The target is a YqcC-like domain-containing protein from Halomonadaceae.

Target sequence: MNQRTRLSDALTRLEAAMRAADIWGQPTPSPQAFASLEPFALDSMEMAQWLRFVFVARLRTMLASAQPLPQGSSVAAAAEVYLPQMSMGARLPVIEVLREIDLILNDEDGTPALH

Starting antibody Fv, with heavy (HC) and light (LC) chains each numbered sequentially: VH: QVQLQQSDAELVKPGASVKISCKASGYTFTAFNMHWVKQKPEQGLEWIGYINPYYDLTKYNEKFKGKATLTADKSSSTAYMQLNSLTSEDSAVYFCKMQRFDYWGQGTTLTVSS VL: DIVMTQSQKFMSTSLGNRVSVTCKASQNIYGYLAWFQQKPGQSPKTLIYSASYRASGVPDRFTGSGSGTDFTLTINNVQSEDLAEYFCQQHYLLPWTFGGGTKLEIK

The two are predicted to dock like this:
């Protein structure tokens, strides 16, 4: 499977894992929050909001428009620090899919990572 | 405040090895790739590679494969670059740079002299 | 590798003037271009990323423009502290590659 197909499948599983962890249902961030220059926009939105409305949304837009995919970073590492406290059974599936996505984006040539 | 503090200047002989450090503070070290850049006055800037400290993954510019080895120590939030089999062509200023934001180390000057 | 070309190695201007530094990519890099300022003895400082976005703390007199292969850094109302070398860098594909630099002198 190519990088784009692997990423599309992984994003579907990330959404499913976030729904199972009851963290997908997030309020839409304010327009001002999307202008944050801080890593993961942590000065202006929650990590789960960033994952849904910035990370997943942007990657799906790039996949739909055939734009170059961004070079990966360690979103899973950030999620380990900034996701709200929850049971291991709920948390680990989200982190595992994020690790998969990180590796998909780091295995191929690409643009610099999303901010 | 994000800071990248590099080790001191080095004067070494041809054929030796050197290990340059880059200590990070003020952010989650494992969340971002750490890049390394070489600068020579007449040849400009060259990208050497990066390390992902969370996965211990590295990617190298083909020109520097075999010359540079990138490592990271998560417990001290420190990235390292080892340069092997040094020649005068390796004399340069070397920078570490955090991937997603405007943070550069102060640079480490390496002089390779016989 | 993507070759980045800055055709002007040196530029000279006076305080208050407007200058433009150009950069050309050997292939389409869309908008994935950064501009750096480097003063003697210092590390580079990012001025512009993604062609037109100013980095935090960069004065409004620095603007970036262009897409595809042709890019411009414009410095309005040049100040004495703008004495520096300016580099472009593509961040579209690895390996990252840099332009040869443009040294700005202020008379």
């Amino acid at each position: 499977m190519n990088q784009r197909t692997r990423l599309s499948d992984a994003l579907t599983r990330l959404e499913a894992a976030m729904r199972a962890a009851d963290i997908w249902g997030q309020p839409t961030p304010s327009p001002q929050a999307f202008a944050s220059l801080e890593p993961f926009a942590l000065d202006s939105m929650e990590m789960a909001q960033w994952l849904r409305f910035v990370f997943v949304a942007r990657l799906r837009t790039m996949l739909a428009s055939a734009q170059p995919l961004p070079q990966g970073s360690s979103v899973a590492a950030a999620a380990e620090v900034y996701l709200p406290q929850m049971s291991m059974g709920a948390r680990l599936p989200v982190i595992e899919v994020l690790r998969e996505i990180d590796l998909i984006l780091n295995d191929e040539d690409g643009t610099p990572a999303l901010h | 405040q994000v800071q990248l503090q590099q080790s001191d200047a080095e004067l070494v002989k041809p054929g030796a090895s050197v290990k340059i450090s880059c200590k990070a503070s003020g952010y989650t070290f494992t969340a971002f790739n750490m890049h390394w850049v070489k600068q020579k006055p007449e040849q400009g800037l060259e990208w050497i590679g990066y390390i992902n400290p969370y996965y211990d993954l590295t990617k190298y510019n083909e020109k520097f494969k075999g010359k540079a080895t990138l490592t990271a120590d998560k417990s001290s939030s420190t990235a390292y670059m080892q340069l092997n089999s040094l020649t005068s062509e390796d004399s340069a200023v070397y920078f570490c740079k955090m991937q997603r934001f405007d943070y550069w180390g102060q640079g480490t000057t390496l002089t390779v002299s016989s | 590798d993507i070759v980045m070309t800055q055709s002007q190695k040196f530029m000279s201007t006076s305080l208050g003037n407007r200058v433009s530094v150009t950069c050309k990519a050997s292939q389409n890099i869309y908008g994935y271009l950064a501009w750096f300022q480097q003063k003697p003895g210092q590390s580079p400082k990012t001025l512009i990323y993604s062609a037109s976005y100013r980095a935090s703390g960069v004065p409004d007199r620095f603007t970036g423009s262009g897409s595809g292969t042709d890019f411009t850094l414009t410095i309005n109302n040049v100040q004495s502290e703008d004495l520096a070398e300016y580099f472009c860098q593509q961040h579209y594909l690895l390996p990252w590659t840099f332009g040869g630099g443009t040294k700005l002198e202020i008379k």

All structures and changes in binding described here are computed, not measured.

Step 1 introduces HC N52I+Q99E. HC Asn52 hydrogen-bonds to target Ser74, and HC Gln99 rests against target Ala113. On assessment, the variant is predicted to outperform the starting design, and it becomes the incumbent, the design on which further mutations are made. The binder shifts: HC Ile52 lies against target Gly72, which HC Glu99 only grazes, and HC Tyr50 gains a hydrogen bond to that glycine's backbone. HC Thr28 trades its bond to target Tyr82 for contact with Val81. Isoleucine may suit the exposed backbone at a glycine, but neither mutation can be credited alone.

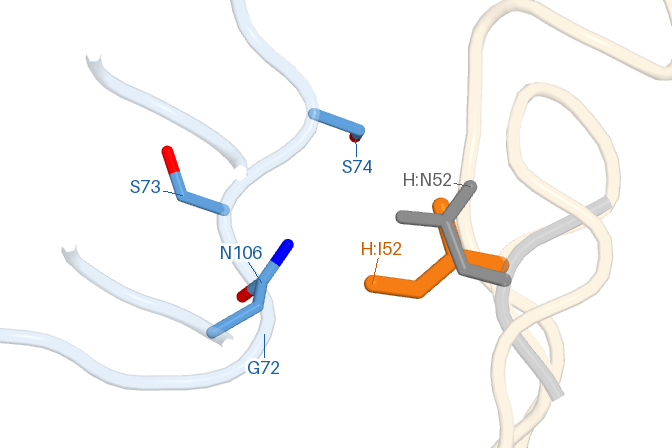
HC N52I, with the old side chain in gray, the new one in orange, and target Gly72, Ser73, Ser74 and Asn106 in blue. Here and below, any dashes link polar atoms that lie close in one sampled model; the description keeps to bonds found in a majority of the models.

Step 2 tests LC S56A+L94M. LC Ser56 has no lasting contact, while LC Leu94 leans on target Gln71. The pair has a neutral influence on predicted binding, so the incumbent stays. LC Ala56 brushes target Leu37, and LC Met94 keeps the Gln71 contact, apparently one nonpolar side chain doing the work of another.

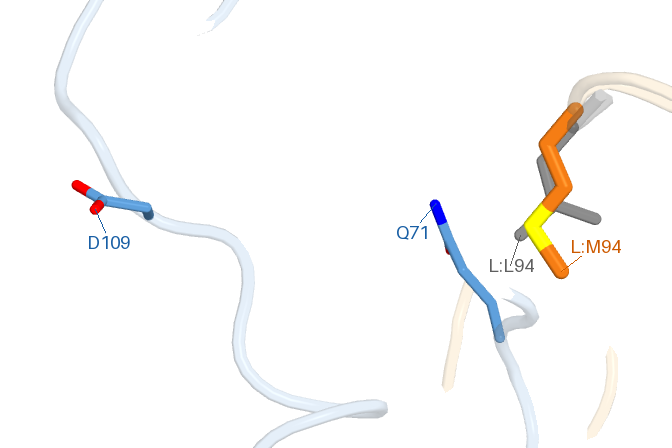
LC L94M beside target Gln71 and Asp109.

Step 3 makes HC N33L+F101I. HC Asn33 hydrogen-bonds to target Ser74 and the Gly72 backbone, and HC Phe101 sits against target Pro39. The variant's predicted affinity sinks far below the incumbent's. No reliable bound arrangement emerges, so the new contacts are unknown. Leucine cannot reproduce the amide's hydrogen bonds, and isoleucine offers no aromatic face to the proline; either loss could matter.

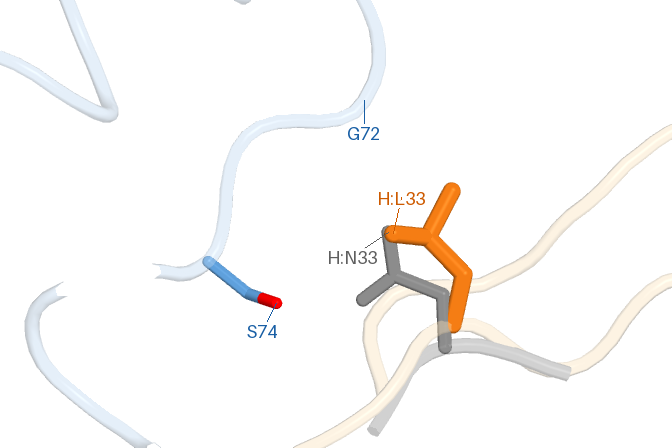
HC N33L, overlaid on the earlier design's pose, near target Gly72 and Ser74.

Step 4 is HC A31V. The alanine only skims target Ser74, Ala77, Ala78 and Val81. The variant's affinity is estimated to be higher than the incumbent's, and the mutation is kept. HC Val31 nestles against target Phe40, Ala78 and Val81 and makes a backbone hydrogen bond to Ser74, although HC Asn33 loses its own bond to that serine. The added methyl groups probably fill a hydrophobic patch that alanine leaves partly empty.

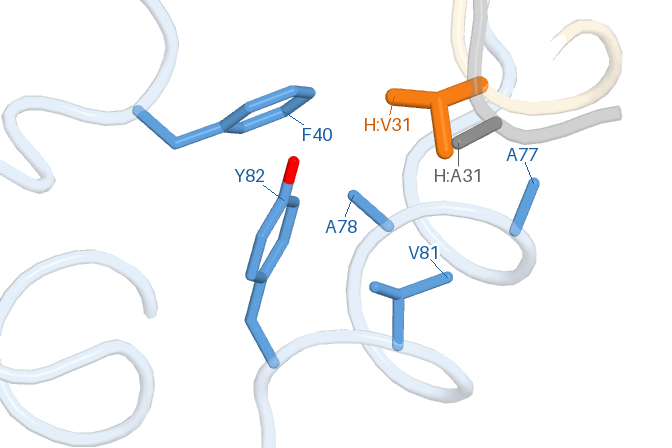
HC A31V among target Phe40, Ala77, Ala78 and Val81.

Step 5 combines HC Y55D + LC R54Y. HC Tyr55 lies against target Arg99, Asp102 and Leu103 and hydrogen-bonds to the aspartate; LC Arg54 just reaches target Leu37. This binder is predicted to underperform the incumbent by a wide margin. It cannot be placed on the target with confidence. A plausible cause is the exchange of a well-packed ring for a negative charge beside target Asp102, though the LC mutation may contribute.

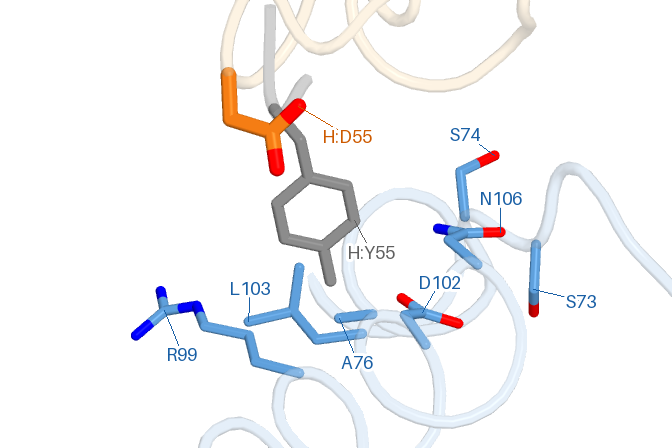
HC Y55D, overlaid on the earlier design's pose, near target Arg99, Asp102 and Leu103.

Step 6 introduces LC H91Q+L94N. LC His91 has no steady partner, and LC Leu94 contacts target Gln71. Together the mutations favor binding in the prediction, and both are carried forward. LC Gln91 meets target Pro112, LC Asn94 meets target Asp109, and HC Tyr50 now packs against and hydrogen-bonds to target Gln71. Removing the leucine may free that glutamine for a better partner, but the two mutations' effects are not separated.

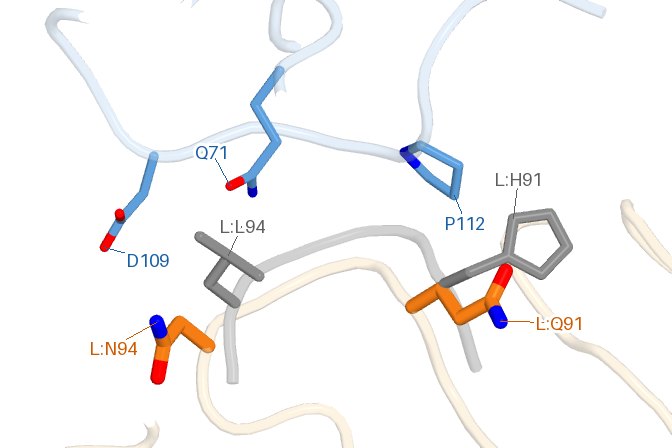
LC H91Q+L94N with target Gln71, Asp109 and Pro112.

Step 7 tests HC V31N + LC Q91D. HC Val31 currently touches target Phe40, Ala77 and Ala78 and bonds through its backbone to Ser74; LC Gln91 touches target Pro112. Computed affinity falls far below the incumbent's. HC Asn31 contacts target Ala78 and bonds to its backbone but gives up the other partners, while LC Asp91 stays on Pro112. A polar amide probably fits the hydrophobic patch poorly, and burying a carboxylate against proline could also be costly.

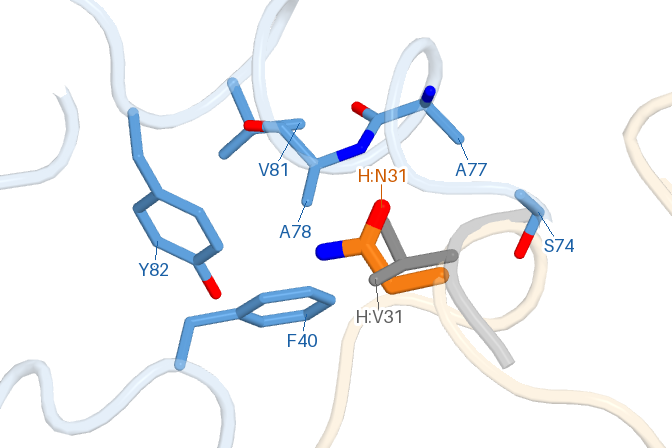
HC V31N with target Phe40, Ser74, Ala77 and Ala78.

Step 8 makes HC Y55S + LC Y49V. HC Tyr55 spans target Ser74, Arg99, Asp102 and Leu103, while the framework residue LC Tyr49 touches and hydrogen-bonds to target His115. Affinity is estimated to be lower than the incumbent's. HC Ser55 holds no stable contact, and LC Val49 scarcely reaches the histidine. Both replacements seem too short, and contacts gained elsewhere do not make up the difference.

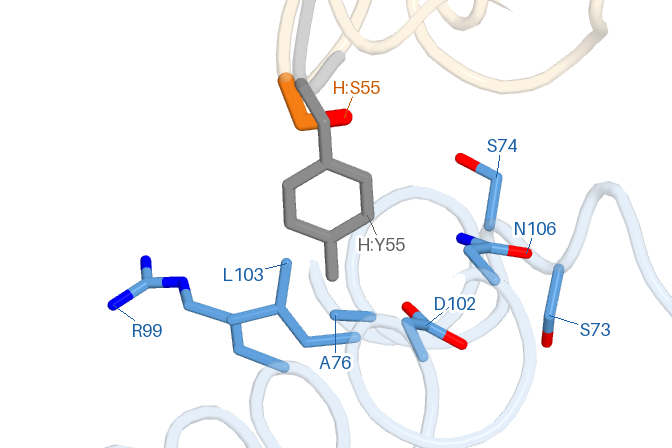
HC Y55S with target Ser74, Arg99, Asp102 and Leu103.

Step 9 combines HC K59R + LC N94R. HC Lys59 forms a salt bridge with target Asp109 and hydrogen-bonds to the backbone of Asn106 and Glu108; LC Asn94 touches the same aspartate. The modelled binder greatly underperforms the incumbent. HC Arg59 retains only the Asn106 bond, and LC Arg94 lies against target Gln71. Conserving charge does not conserve geometry: the broad guanidinium may not fit where lysine's compact tip does, and the neighboring arginines may repel each other.

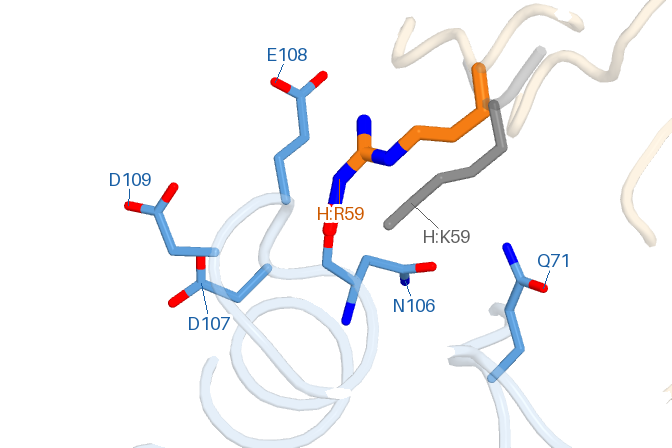
HC K59R with target Asn106, Glu108 and Asp109.

Step 10 introduces HC D102A + LC Y92F. HC Asp102 makes no persistent contact, and LC Tyr92 rests on target Pro68. The pair is predicted to favor binding and joins the incumbent. LC Phe92 touches target Thr111 as well as Pro68, while HC Ala102 remains unengaged. The broader ring contact might help, as might shedding negative charge when binding an acidic site, but the contacts do not settle the cause.

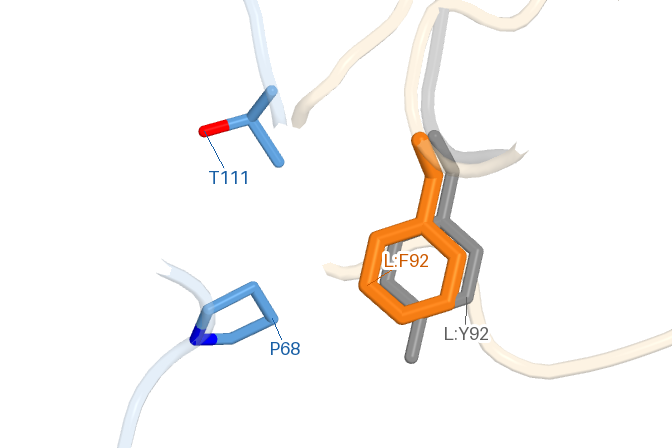
LC Y92F with target Pro68 and Thr111.

Step 11 tests HC T28M + LC N94K. HC Thr28 sits against target Val81, and LC Asn94 by now only grazes target Asp109. The variant's expected affinity drops below the incumbent's. HC Met28 keeps the Val81 contact, and LC Lys94 forms a salt bridge with target Glu108. However, HC Lys59 loses its bond to that residue's backbone, and LC Trp96 leaves target Pro112. The new ion pair may be worth less than the interactions that disappear.

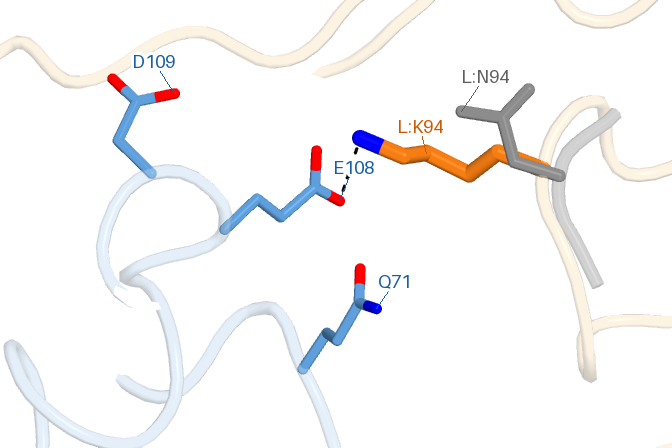
LC N94K with target Gln71, Glu108 and Asp109.

Step 12 makes HC V31W+Y55T. HC Val31 occupies the patch at target Phe40, Ala77 and Ala78, and HC Tyr55 covers the surface around target Asp102. Estimated affinity is far lower than the incumbent's. No dependable complex is obtained. Tryptophan is probably too bulky for a site that suits valine, and threonine lacks tyrosine's reach, so either could be responsible.

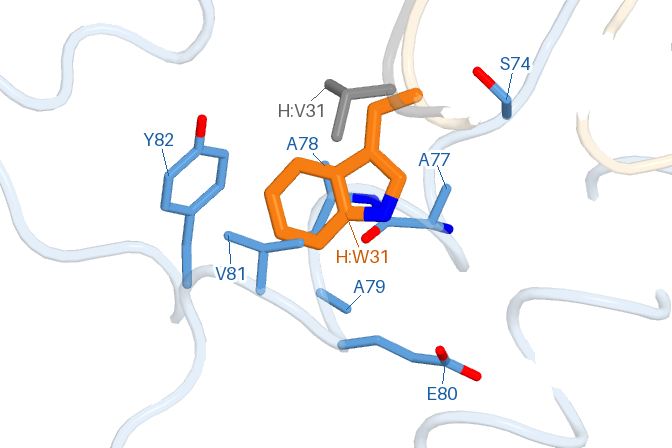
HC V31W, overlaid on the earlier design's pose, near target Ala77, Ala78 and Val81.

Step 13 is HC Y55W. The tyrosine contacts target Ser74, Arg99 and Leu103 and hydrogen-bonds to Asp102. This binder is predicted to fall well short of the incumbent, a large loss. HC Trp55 preserves the hydrogen bond and all the packing except that on Ser74, yet HC Lys59 loses its bonds to the backbone of target Asn106 and Glu108. The larger ring seems to disturb the neighboring fit, suggesting that aromatic character alone is insufficient here.

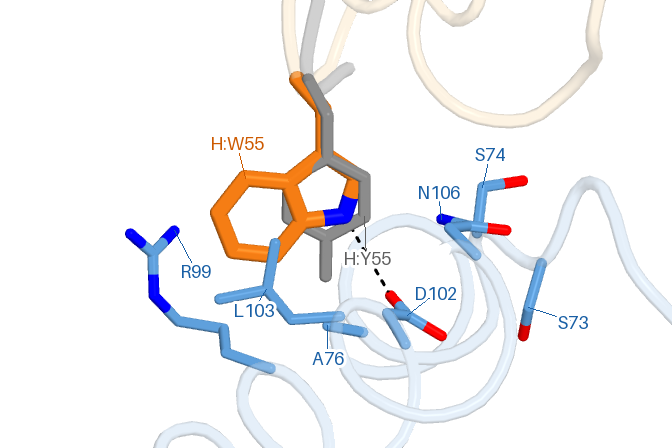
HC Y55W with target Ser74, Arg99, Asp102, Leu103 and Asn106.

Step 14 combines HC L57N + LC F92Y. HC Leu57 lightly brushes target Leu103 and Asn106, and LC Phe92 lies against target Pro68 and Thr111. The computed influence on binding is about neutral, and the incumbent stands. HC Asn57 grazes Asn106, and LC Tyr92 keeps the same ring contacts. The hydroxyl thus appears tolerable, which cautions against crediting step 10 to phenylalanine alone.

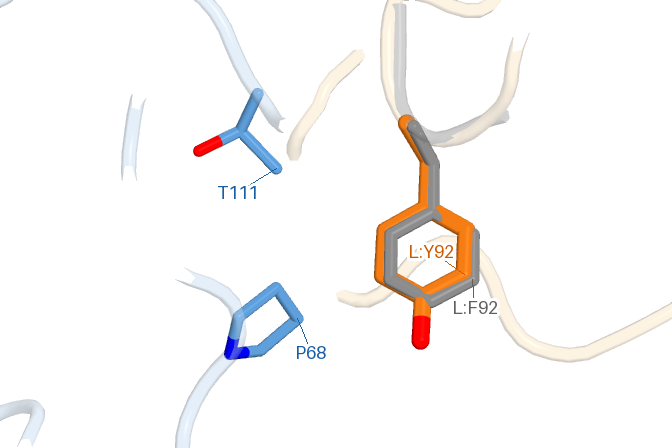
LC F92Y with target Pro68 and Thr111.

Step 15 introduces LC Y32V+Y49G. LC Tyr32 rests on target Thr111 and Pro112, while LC Tyr49 no longer has a steady contact. Predicted affinity sinks below the incumbent's. LC Val32 touches the same residues, LC Gly49 stays unengaged, and HC Lys59 loses its bond to the target Glu108 backbone. The local contacts do not explain the decline, though removing rings may loosen the support around the loops.

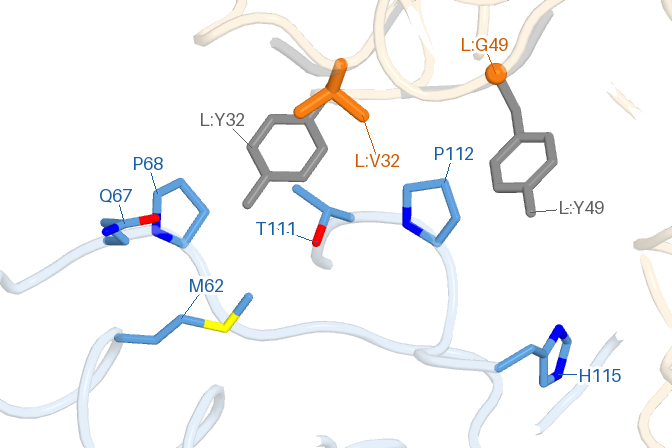
LC Y32V+Y49G with target Pro68, Thr111, Pro112 and His115.

Step 16 tests LC Y32F+Y53N. LC Tyr32 lies on target Thr111 and Pro112, and LC Tyr53 has no regular partner. Affinity is estimated to be far lower than the incumbent's. The binder shifts, neither new residue holds a contact, HC Tyr50 loses target Gln71, and HC Lys59 loses its bond to target Glu108. The LC Tyr32 hydroxyl or the LC Tyr53 ring may help position the binder indirectly.

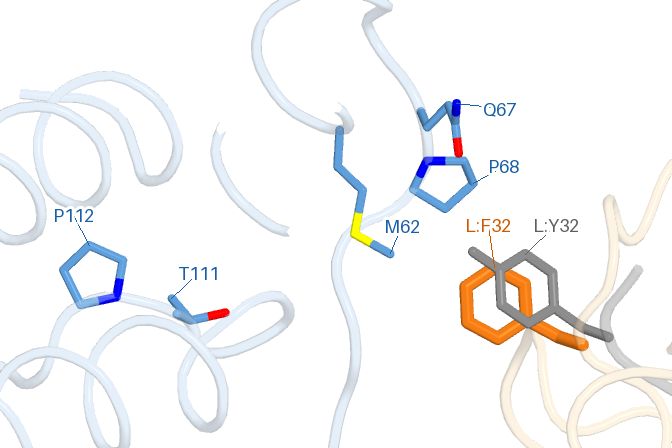
LC Y32F with target Gln67, Pro68, Thr111 and Pro112.

The best design is therefore the incumbent from step 10, carrying HC A31V+N52I+Q99E+D102A and LC H91Q+Y92F+L94N. It is predicted to bind far better than the starting design, with a confidently modelled interface.

Final sequence: VH: QVQLQQSDAELVKPGASVKISCKASGYTFTVFNMHWVKQKPEQGLEWIGYIIPYYDLTKYNEKFKGKATLTADKSSSTAYMQLNSLTSEDSAVYFCKMERFAYWGQGTTLTVSS VL: DIVMTQSQKFMSTSLGNRVSVTCKASQNIYGYLAWFQQKPGQSPKTLIYSASYRASGVPDRFTGSGSGTDFTLTINNVQSEDLAEYFCQQQFLNPWTFGGGTKLEIK

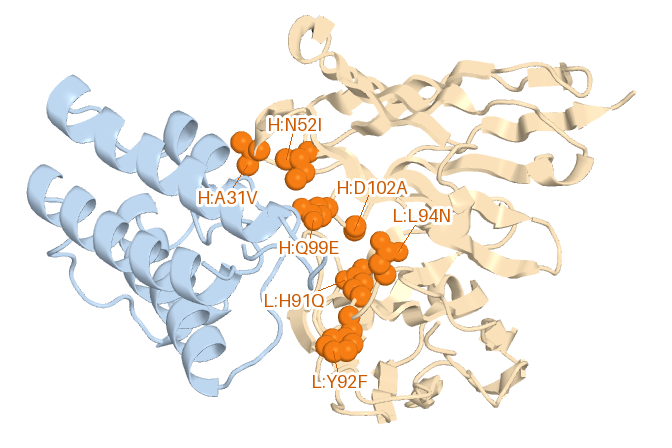
The final complex, with the target in pale blue, the binder in pale orange and the side chains that differ from the start as orange spheres.

For this target, the predictions favor a compact hydrophobic side chain, valine, at HC 31 against target Phe40, Ala77 and Ala78. They favor tyrosine at HC 55 beside target Asp102, where every variant with a replacement fares worse, and lysine at HC 59 to engage target Asp109 and the nearby backbone. HC Asn33, Tyr50 and Ile52 gather around target Gly72, and the rings of HC Phe32 and Phe101 cover target Pro39. HC Tyr54, bonded to target Glu80 and Arg99, and HC Arg100, at target Leu114 and His115, also carry the interface, although neither is varied.

On the LC, the predictions favor uncharged packing along target Pro68, Thr111 and Pro112, supplied by LC Tyr32, Gln91, Trp96 and an aromatic ring at position 92, with neutral asparagine at LC 94. They argue against polar or very bulky residues at HC 31, smaller or larger ones at HC 55, arginine at HC 59, an acid at LC 91, positive charge at LC 94, and replacing HC Asn33, HC Phe101 or LC Tyr32. Only HC A31V and HC Y55W are tested alone, so the other preferences remain inferences from paired mutations.